The target is bacterial ribose 5-phosphate isomerase B: MKIAIAADHAGRELKSYVIDFLTLTNHQVLDYGVAADSSASVDYPDYADIVASEVSTGRCDRGILICGTGIGMCITANKFPGVRAAVVNDEFTARMSRAHNDSNIMCLGSRIVNYQRAIDFVKIWLAAECEEGRHRSRIGKVTAIEKRLSQ

The starting design is a 70-residue minibinder: QPTAEELIGAVELMVPPMDKKYAKYARKLLRKLKRAVARGRAADTARYMRQLFQVVREMAESRRRQHEQQ

Modelled complex:
């Protein structure tokens, strides 16, 4: 898959390990910053904007956004049409955000999950598929809201 | 900040997808690193950690170049 990734200052180190895992598992990774060795303070909405735009337009298949909690990234990404961003804090949310919600952007909090768990959640999130039937129908209702409000 | 144990766990998830010769060397370094951590040998822990991440990064960079050439 083609995967867009970005992090703010709090997530920059975890991002580098996630990129290594994605590369080793044969995904194409587009890294939109911040650089792992950067000391600059950055605004998380700017990075969420870039990654969410790549997913919204279909230039990337999935996105991964990392900040201190993952919450601000998730809020920002969900402003974009076609984006279904979810904060993942455990194995269950990693799996269910895919299986039930067809999430296309995963948000991680570097202050919430340790690096081993974050890599494991990425592995689970990439392997899980959205279930057909009622879950697809419910996602359709989410999409309908989005379409109505964009007119 | 991640602990040595957390980083070991993250790298262990990266070993299975590696090319076999890199994976073999990485597993050797992991065993030495785990032993150094368990015995409180700080200098050895730091040395094996650096070597292990160098192997991981080299494998990832090699695979990234292959993707860019496709």
């Amino acid at each position: 898959m083609k995967i867009a990734i970005a992090a703010d200052h709090a997530g920059r180190e975890l991002k580098s390990y996630v990129i290594d895992f994605l590369t080793l598992t044969n995904h194409q990774v587009l890294d939109y910053g911040v650089a792992a060795d950067s000391s600059a303070s950055v605004d998380y909405p700017d990075y969420a904007d870039i990654v969410a735009s790549e997913v919204s337009t279909g230039r990337c298949d999935r996105g991964i956004l990392i900040c201190g909690t993952g919450i601000g990234m998730c809020i920002t990404a969900n402003k974009f049409p076609g984006v279904r961003a979810a904060v993942v804090n455990d194995e269950f949310t990693a799996r269910m955000s895919r299986a039930h919600n067809d999430s296309n952007i995963m948000c991680l909090g570097s202050r919430i999950v340790n690096y081993q768990r974050a890599i494991d959640f990425v592995k689970i999130w990439l392997a899980a598929e959205c279930e057909e039937g009622r879950h697809r129908s419910r996602i359709g209702k989410v999409t309908a809201i989005e379409k109505r409000l964009s007119q | 900040q991640p602990t040595a144990e957390e980083l070991i766990g993250a790298v262990e998830l990266m070993v299975p997808p590696m090319d076999k010769k890199y994976a073999k060397y990485a597993r050797k370094l992991l065993r030495k690193l785990k032993r150094a951590v368990a015995r409180g040998r700080a200098a050895d822990t730091a040395r094996y950690m650096r070597q292990l991440f160098q192997v991981v990064r080299e494998m990832a960079e090699s695979r990234r170049r292959q993707h860019e050439q496709q």

The site is mostly helical. One stretch of the target presents Tyr17, Asp20, Phe21, Thr23 and Leu24 before turning into a loop at Asn26, and another runs from Asn114 to Asp120. The binder lays helix 1 across both stretches and helix 3 along the first. All structures and effects described here are computed, and none has been checked by experiment. Each mutant is made from the best design so far and compared with it.

What does R57Q do in the binder's helix 3?

Result: The mutant ranks lower. Arg57 lies against the target's Asp20 and forms a salt bridge with it, whereas the glutamine version cannot be placed reliably on the target. Glutamine is polar but neutral, so the missing charge is a likely cause.

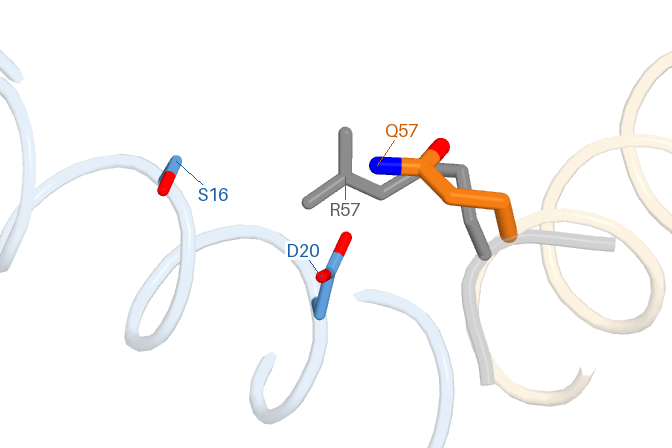
R57Q overlaid on the earlier design's pose, with the old side chain in gray, the new one in orange, and target residues Ser16 and Asp20 in blue. These views use one predicted model apiece and draw its polar contacts as dashes; the text counts only contacts that most of the models share.

How does A10K fare in helix 1?

Result: It is predicted to impair binding. Ala10 only grazes the target's Tyr115, Gln116 and Ile119, and with lysine no dependable binding mode emerges. A long, charged side chain may not fit where a methyl group sits.

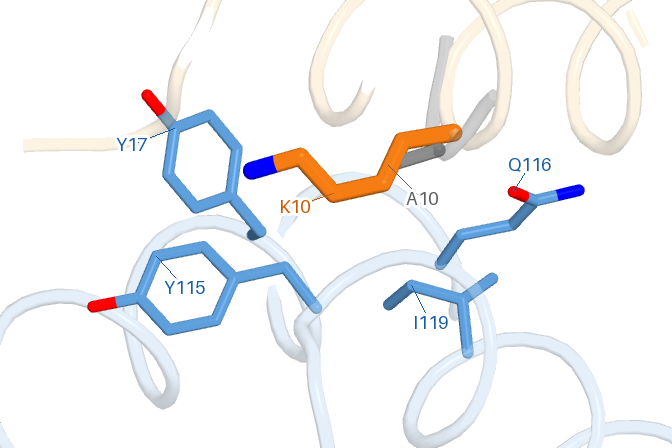
A10K overlaid on the earlier pose, beside target residues Tyr17, Tyr115, Gln116 and Ile119.

What about P17H, further along helix 1?

Result: This mutant ranks far higher and becomes the best design so far. His17 meets the target's Leu24 and Thr25, just as proline does, while the binder's Arg63 stops packing against Leu24. These contacts do not explain the gain, though histidine may suit the helix better than rigid proline.

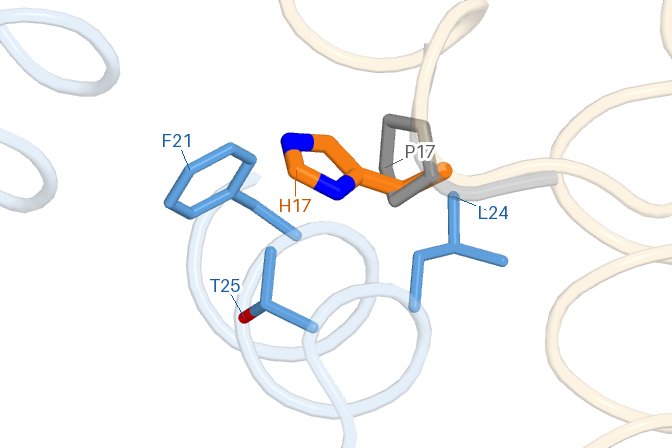
P17H with target residues Phe21, Leu24 and Thr25.

What happens with R63L in helix 3?

Result: Affinity is expected to drop sharply. Arg63 rests against the target's Thr23 and hydrogen-bonds to Asn26 and the backbone of Leu24. Leucine touches Thr23 and Leu24, but its side chain can make neither bond. New hydrogen bonds from binder Arg57 to target Ser16 and from binder Arg64 to target Thr23 apparently fail to compensate.

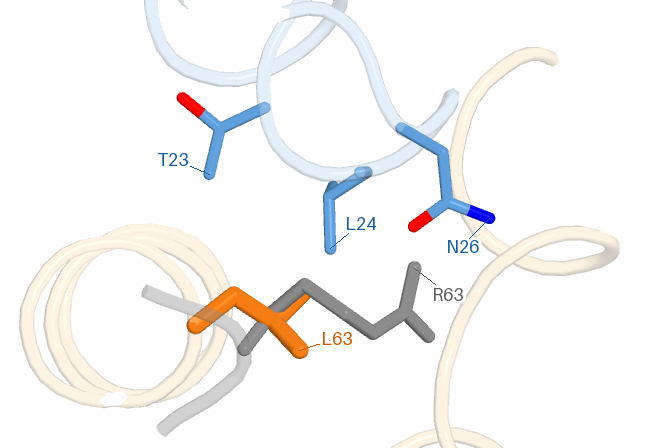
R63L with target residues Thr23, Leu24 and Asn26.

Where does L7W, in helix 1, rank?

Result: It ranks lower. Leucine and tryptophan both lean on the target's Tyr17, so the larger ring finds no new partner. Its bulk may be awkward here, but the contacts alone give no reason.

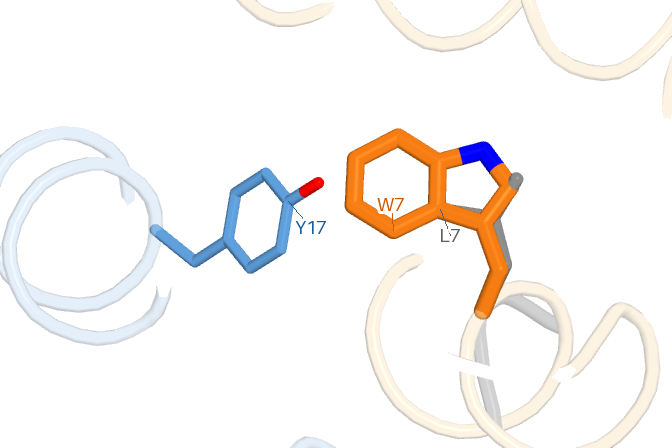
L7W with the target's Tyr17.

What does Q1G do at the binder's N-terminus?

Result: It is predicted to improve binding and is carried forward with P17H. Residue 1 hydrogen-bonds to the target's Glu13 through its backbone both before and after, so that bond needs no side chain. The unchanged contact leaves the gain unexplained.

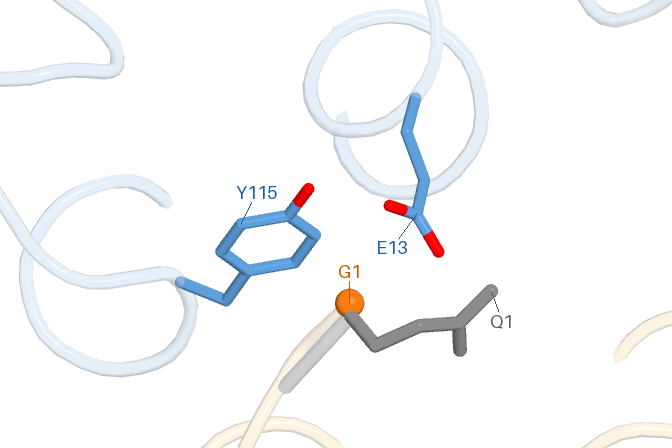
Q1G with target residues Glu13 and Tyr115.

How does helix 3 respond to R57M?

Result: The substitution is expected to reduce affinity. Arginine's salt bridge to the target's Asp20 gives way to a glancing contact. Methionine is long and flexible but, like glutamine, uncharged, which again suggests that the charge pairing matters.

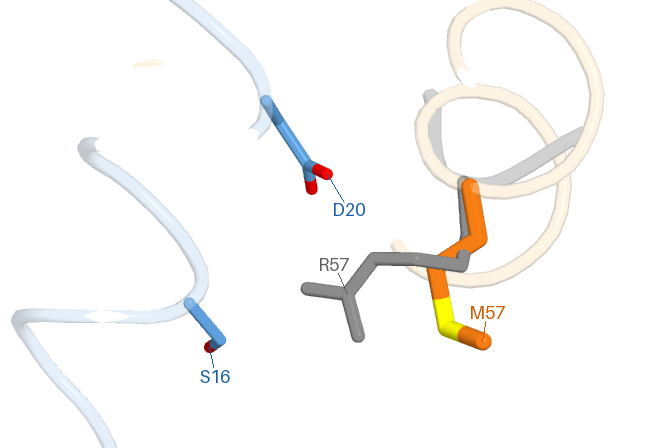
R57M with target residues Ser16 and Asp20.

What is the effect of L13F in helix 1?

Result: The mutant ranks far lower. Leu13 sits against the target's Ile119 and Asp120. Phenylalanine keeps both and reaches Gln116, and the binder's Ala60 gains contact with target Leu24. More contact need not mean a better fit, and the rigid ring may be the wrong shape for this spot.

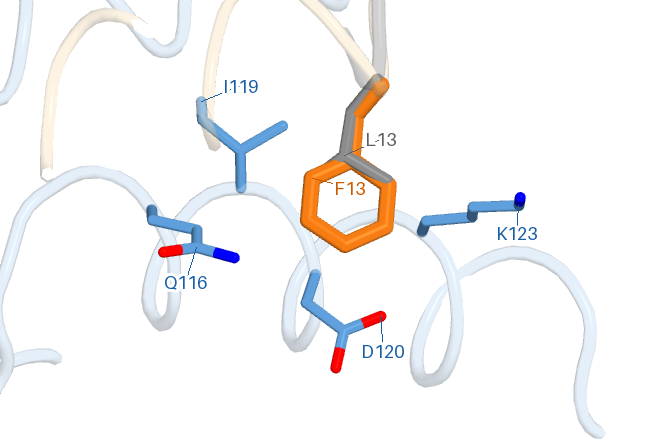
L13F with target residues Gln116, Ile119, Asp120 and Lys123.

And H67M, near the end of helix 3?

Result: It is expected to enhance affinity and joins P17H+Q1G in the best design so far. His67 touches and hydrogen-bonds to the target's Asn26. Methionine gives up the bond but lies along both Asn26 and His27, perhaps because a flexible chain follows this target loop more easily.

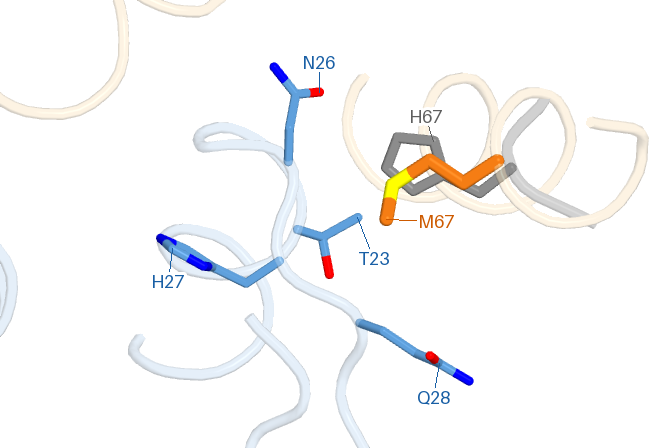
H67M with target residues Thr23, Asn26, His27 and Gln28.

What comes of E6M, early in helix 1?

Result: It is predicted to impair binding severely. Glu6 contacts the target's Asn114, and methionine adds Tyr115. Elsewhere, binder Met14 trades target Ile119 for Asp20, and binder Ala60 picks up target Thr23. Either losing the acidic group or losing that hydrophobic contact with Ile119 could be responsible.

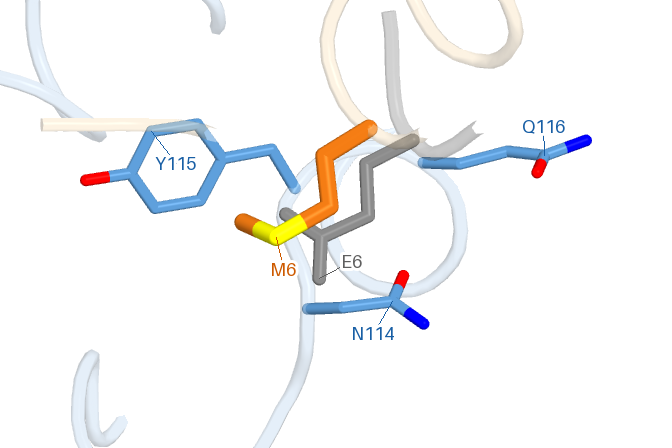
E6M with target residues Asn114, Tyr115 and Gln116.

How does M14R, also in helix 1, compare?

Result: It ranks far lower. Met14 nestles among the target's Phe21, Leu24 and Ile119, and the arginine mutant yields no trustworthy complex. Burying a charge in this hydrophobic patch is probably too costly.

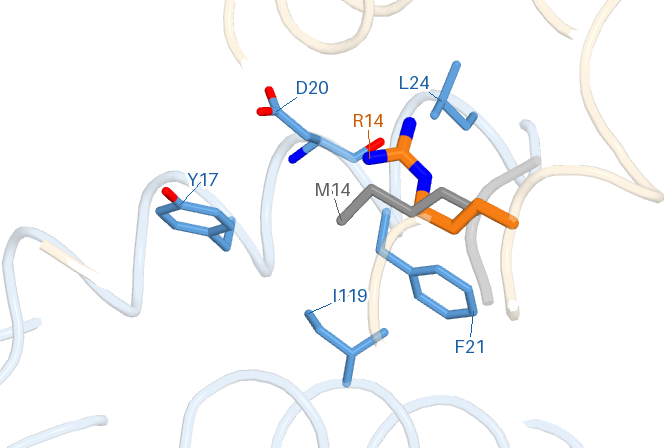
M14R overlaid on the earlier pose, beside target residues Tyr17, Asp20, Phe21, Leu24 and Ile119.

What does A60D do in helix 3?

Result: A large reduction in affinity is expected. Ala60 sits directly against the target's Asp20, and with aspartate the binder's placement becomes uncertain. Two neighboring carboxylates would repel, and the larger side chain may also crowd the helices.

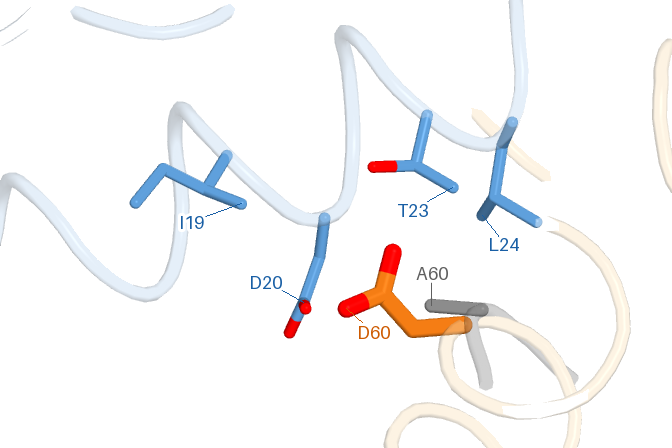
A60D overlaid on the earlier pose, beside target residues Ile19, Asp20, Thr23 and Leu24.

Back in helix 1, what about A10D?

Result: This mutant ranks far lower. Alanine brushes the target's Tyr115, Gln116 and Ile119, while aspartate leaves no convincing bound arrangement. Since both charges lose here, the position probably needs something small and neutral.

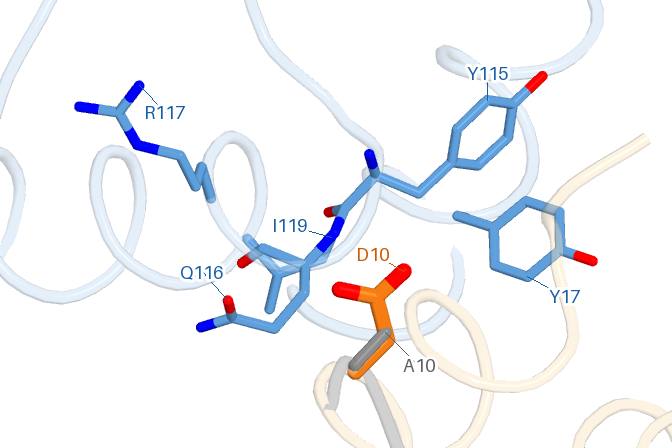
A10D overlaid on the earlier pose, beside target residues Tyr17, Tyr115, Gln116, Arg117 and Ile119.

Where does E6D leave the design?

Result: The ranking is essentially unchanged, so Glu6 stays. Aspartate keeps the contact with the target's Asn114, adds Tyr115, and hydrogen-bonds to the backbone of Tyr115 and Gln116, while binder Met67 loses target His27. Set beside E6M, this suggests that an acidic group matters more than side-chain length.

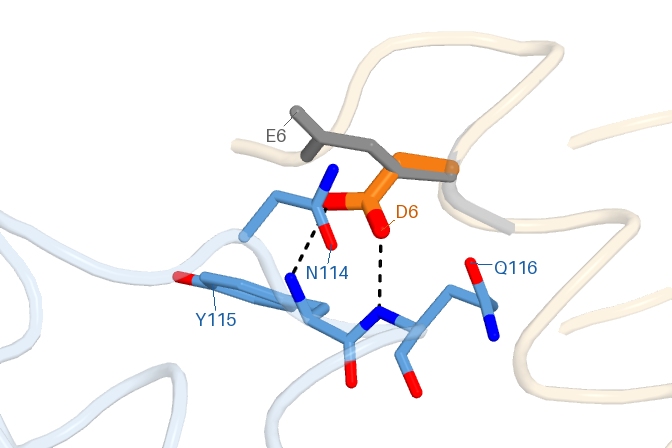
E6D with target residues Asn114, Tyr115 and Gln116.

What happens with R57P in helix 3?

Result: It is predicted to impair binding greatly. Arg57 packs and pairs with the target's Asp20, but the proline mutant has no well-defined position on the target. Proline removes the charge and may also distort the helix, which would account for a steeper fall than with glutamine or methionine.

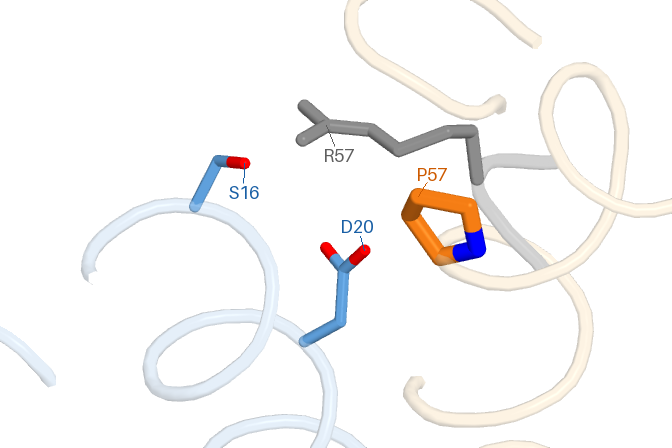
R57P overlaid on the earlier pose, beside target residues Ser16 and Asp20.

How does M59A fare in the same helix?

Result: It ranks higher and is kept. Met59 presses on the target's Leu24, which alanine hardly reaches. Meanwhile, binder Ala60 gains target Thr23 and binder Met67 loses target His27. A smaller side chain may let the helix settle differently, though the contacts offer no clear explanation.

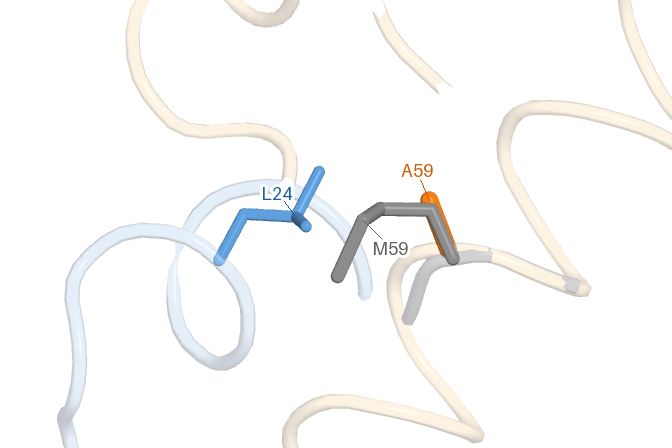
M59A with the target's Leu24.

The best design overall is Q1G+P17H+M59A+H67M, which ranks far higher than the start and has a confidently predicted interface.

Its sequence is: GPTAEELIGAVELMVPHMDKKYAKYARKLLRKLKRAVARGRAADTARYMRQLFQVVREAAESRRRQMEQQ

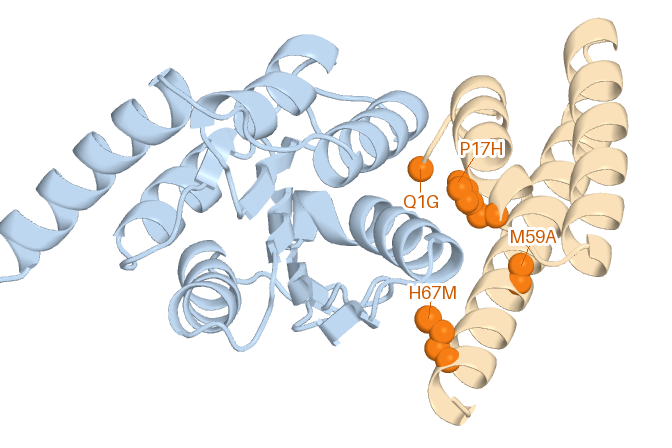
The whole final complex, with the target in pale blue, the binder in pale orange, and the side chains that differ from the start as orange spheres.

For this target, the predictions favor a hydrophobic center with polar anchors around it. The binder's Met14 covers the target's Tyr17, Phe21, Leu24 and Ile119, flanked by binder Leu7 on Tyr17 and binder Leu13 on Ile119. The anchors are Arg57, paired with target Asp20; Arg63, hydrogen-bonded to target Asn26 and the Leu24 backbone; and glutamate or aspartate at position 6, beside target Asn114.

They also favor alanine at binder positions 10 and 60 and, for less clear reasons, glycine at 1, alanine at 59, methionine at 67 and especially histidine at 17. They argue against charges at 10 and 14, an acid at 60, large aromatics in place of the leucines at 7 and 13, and neutral replacements for the anchors, even when these add contacts.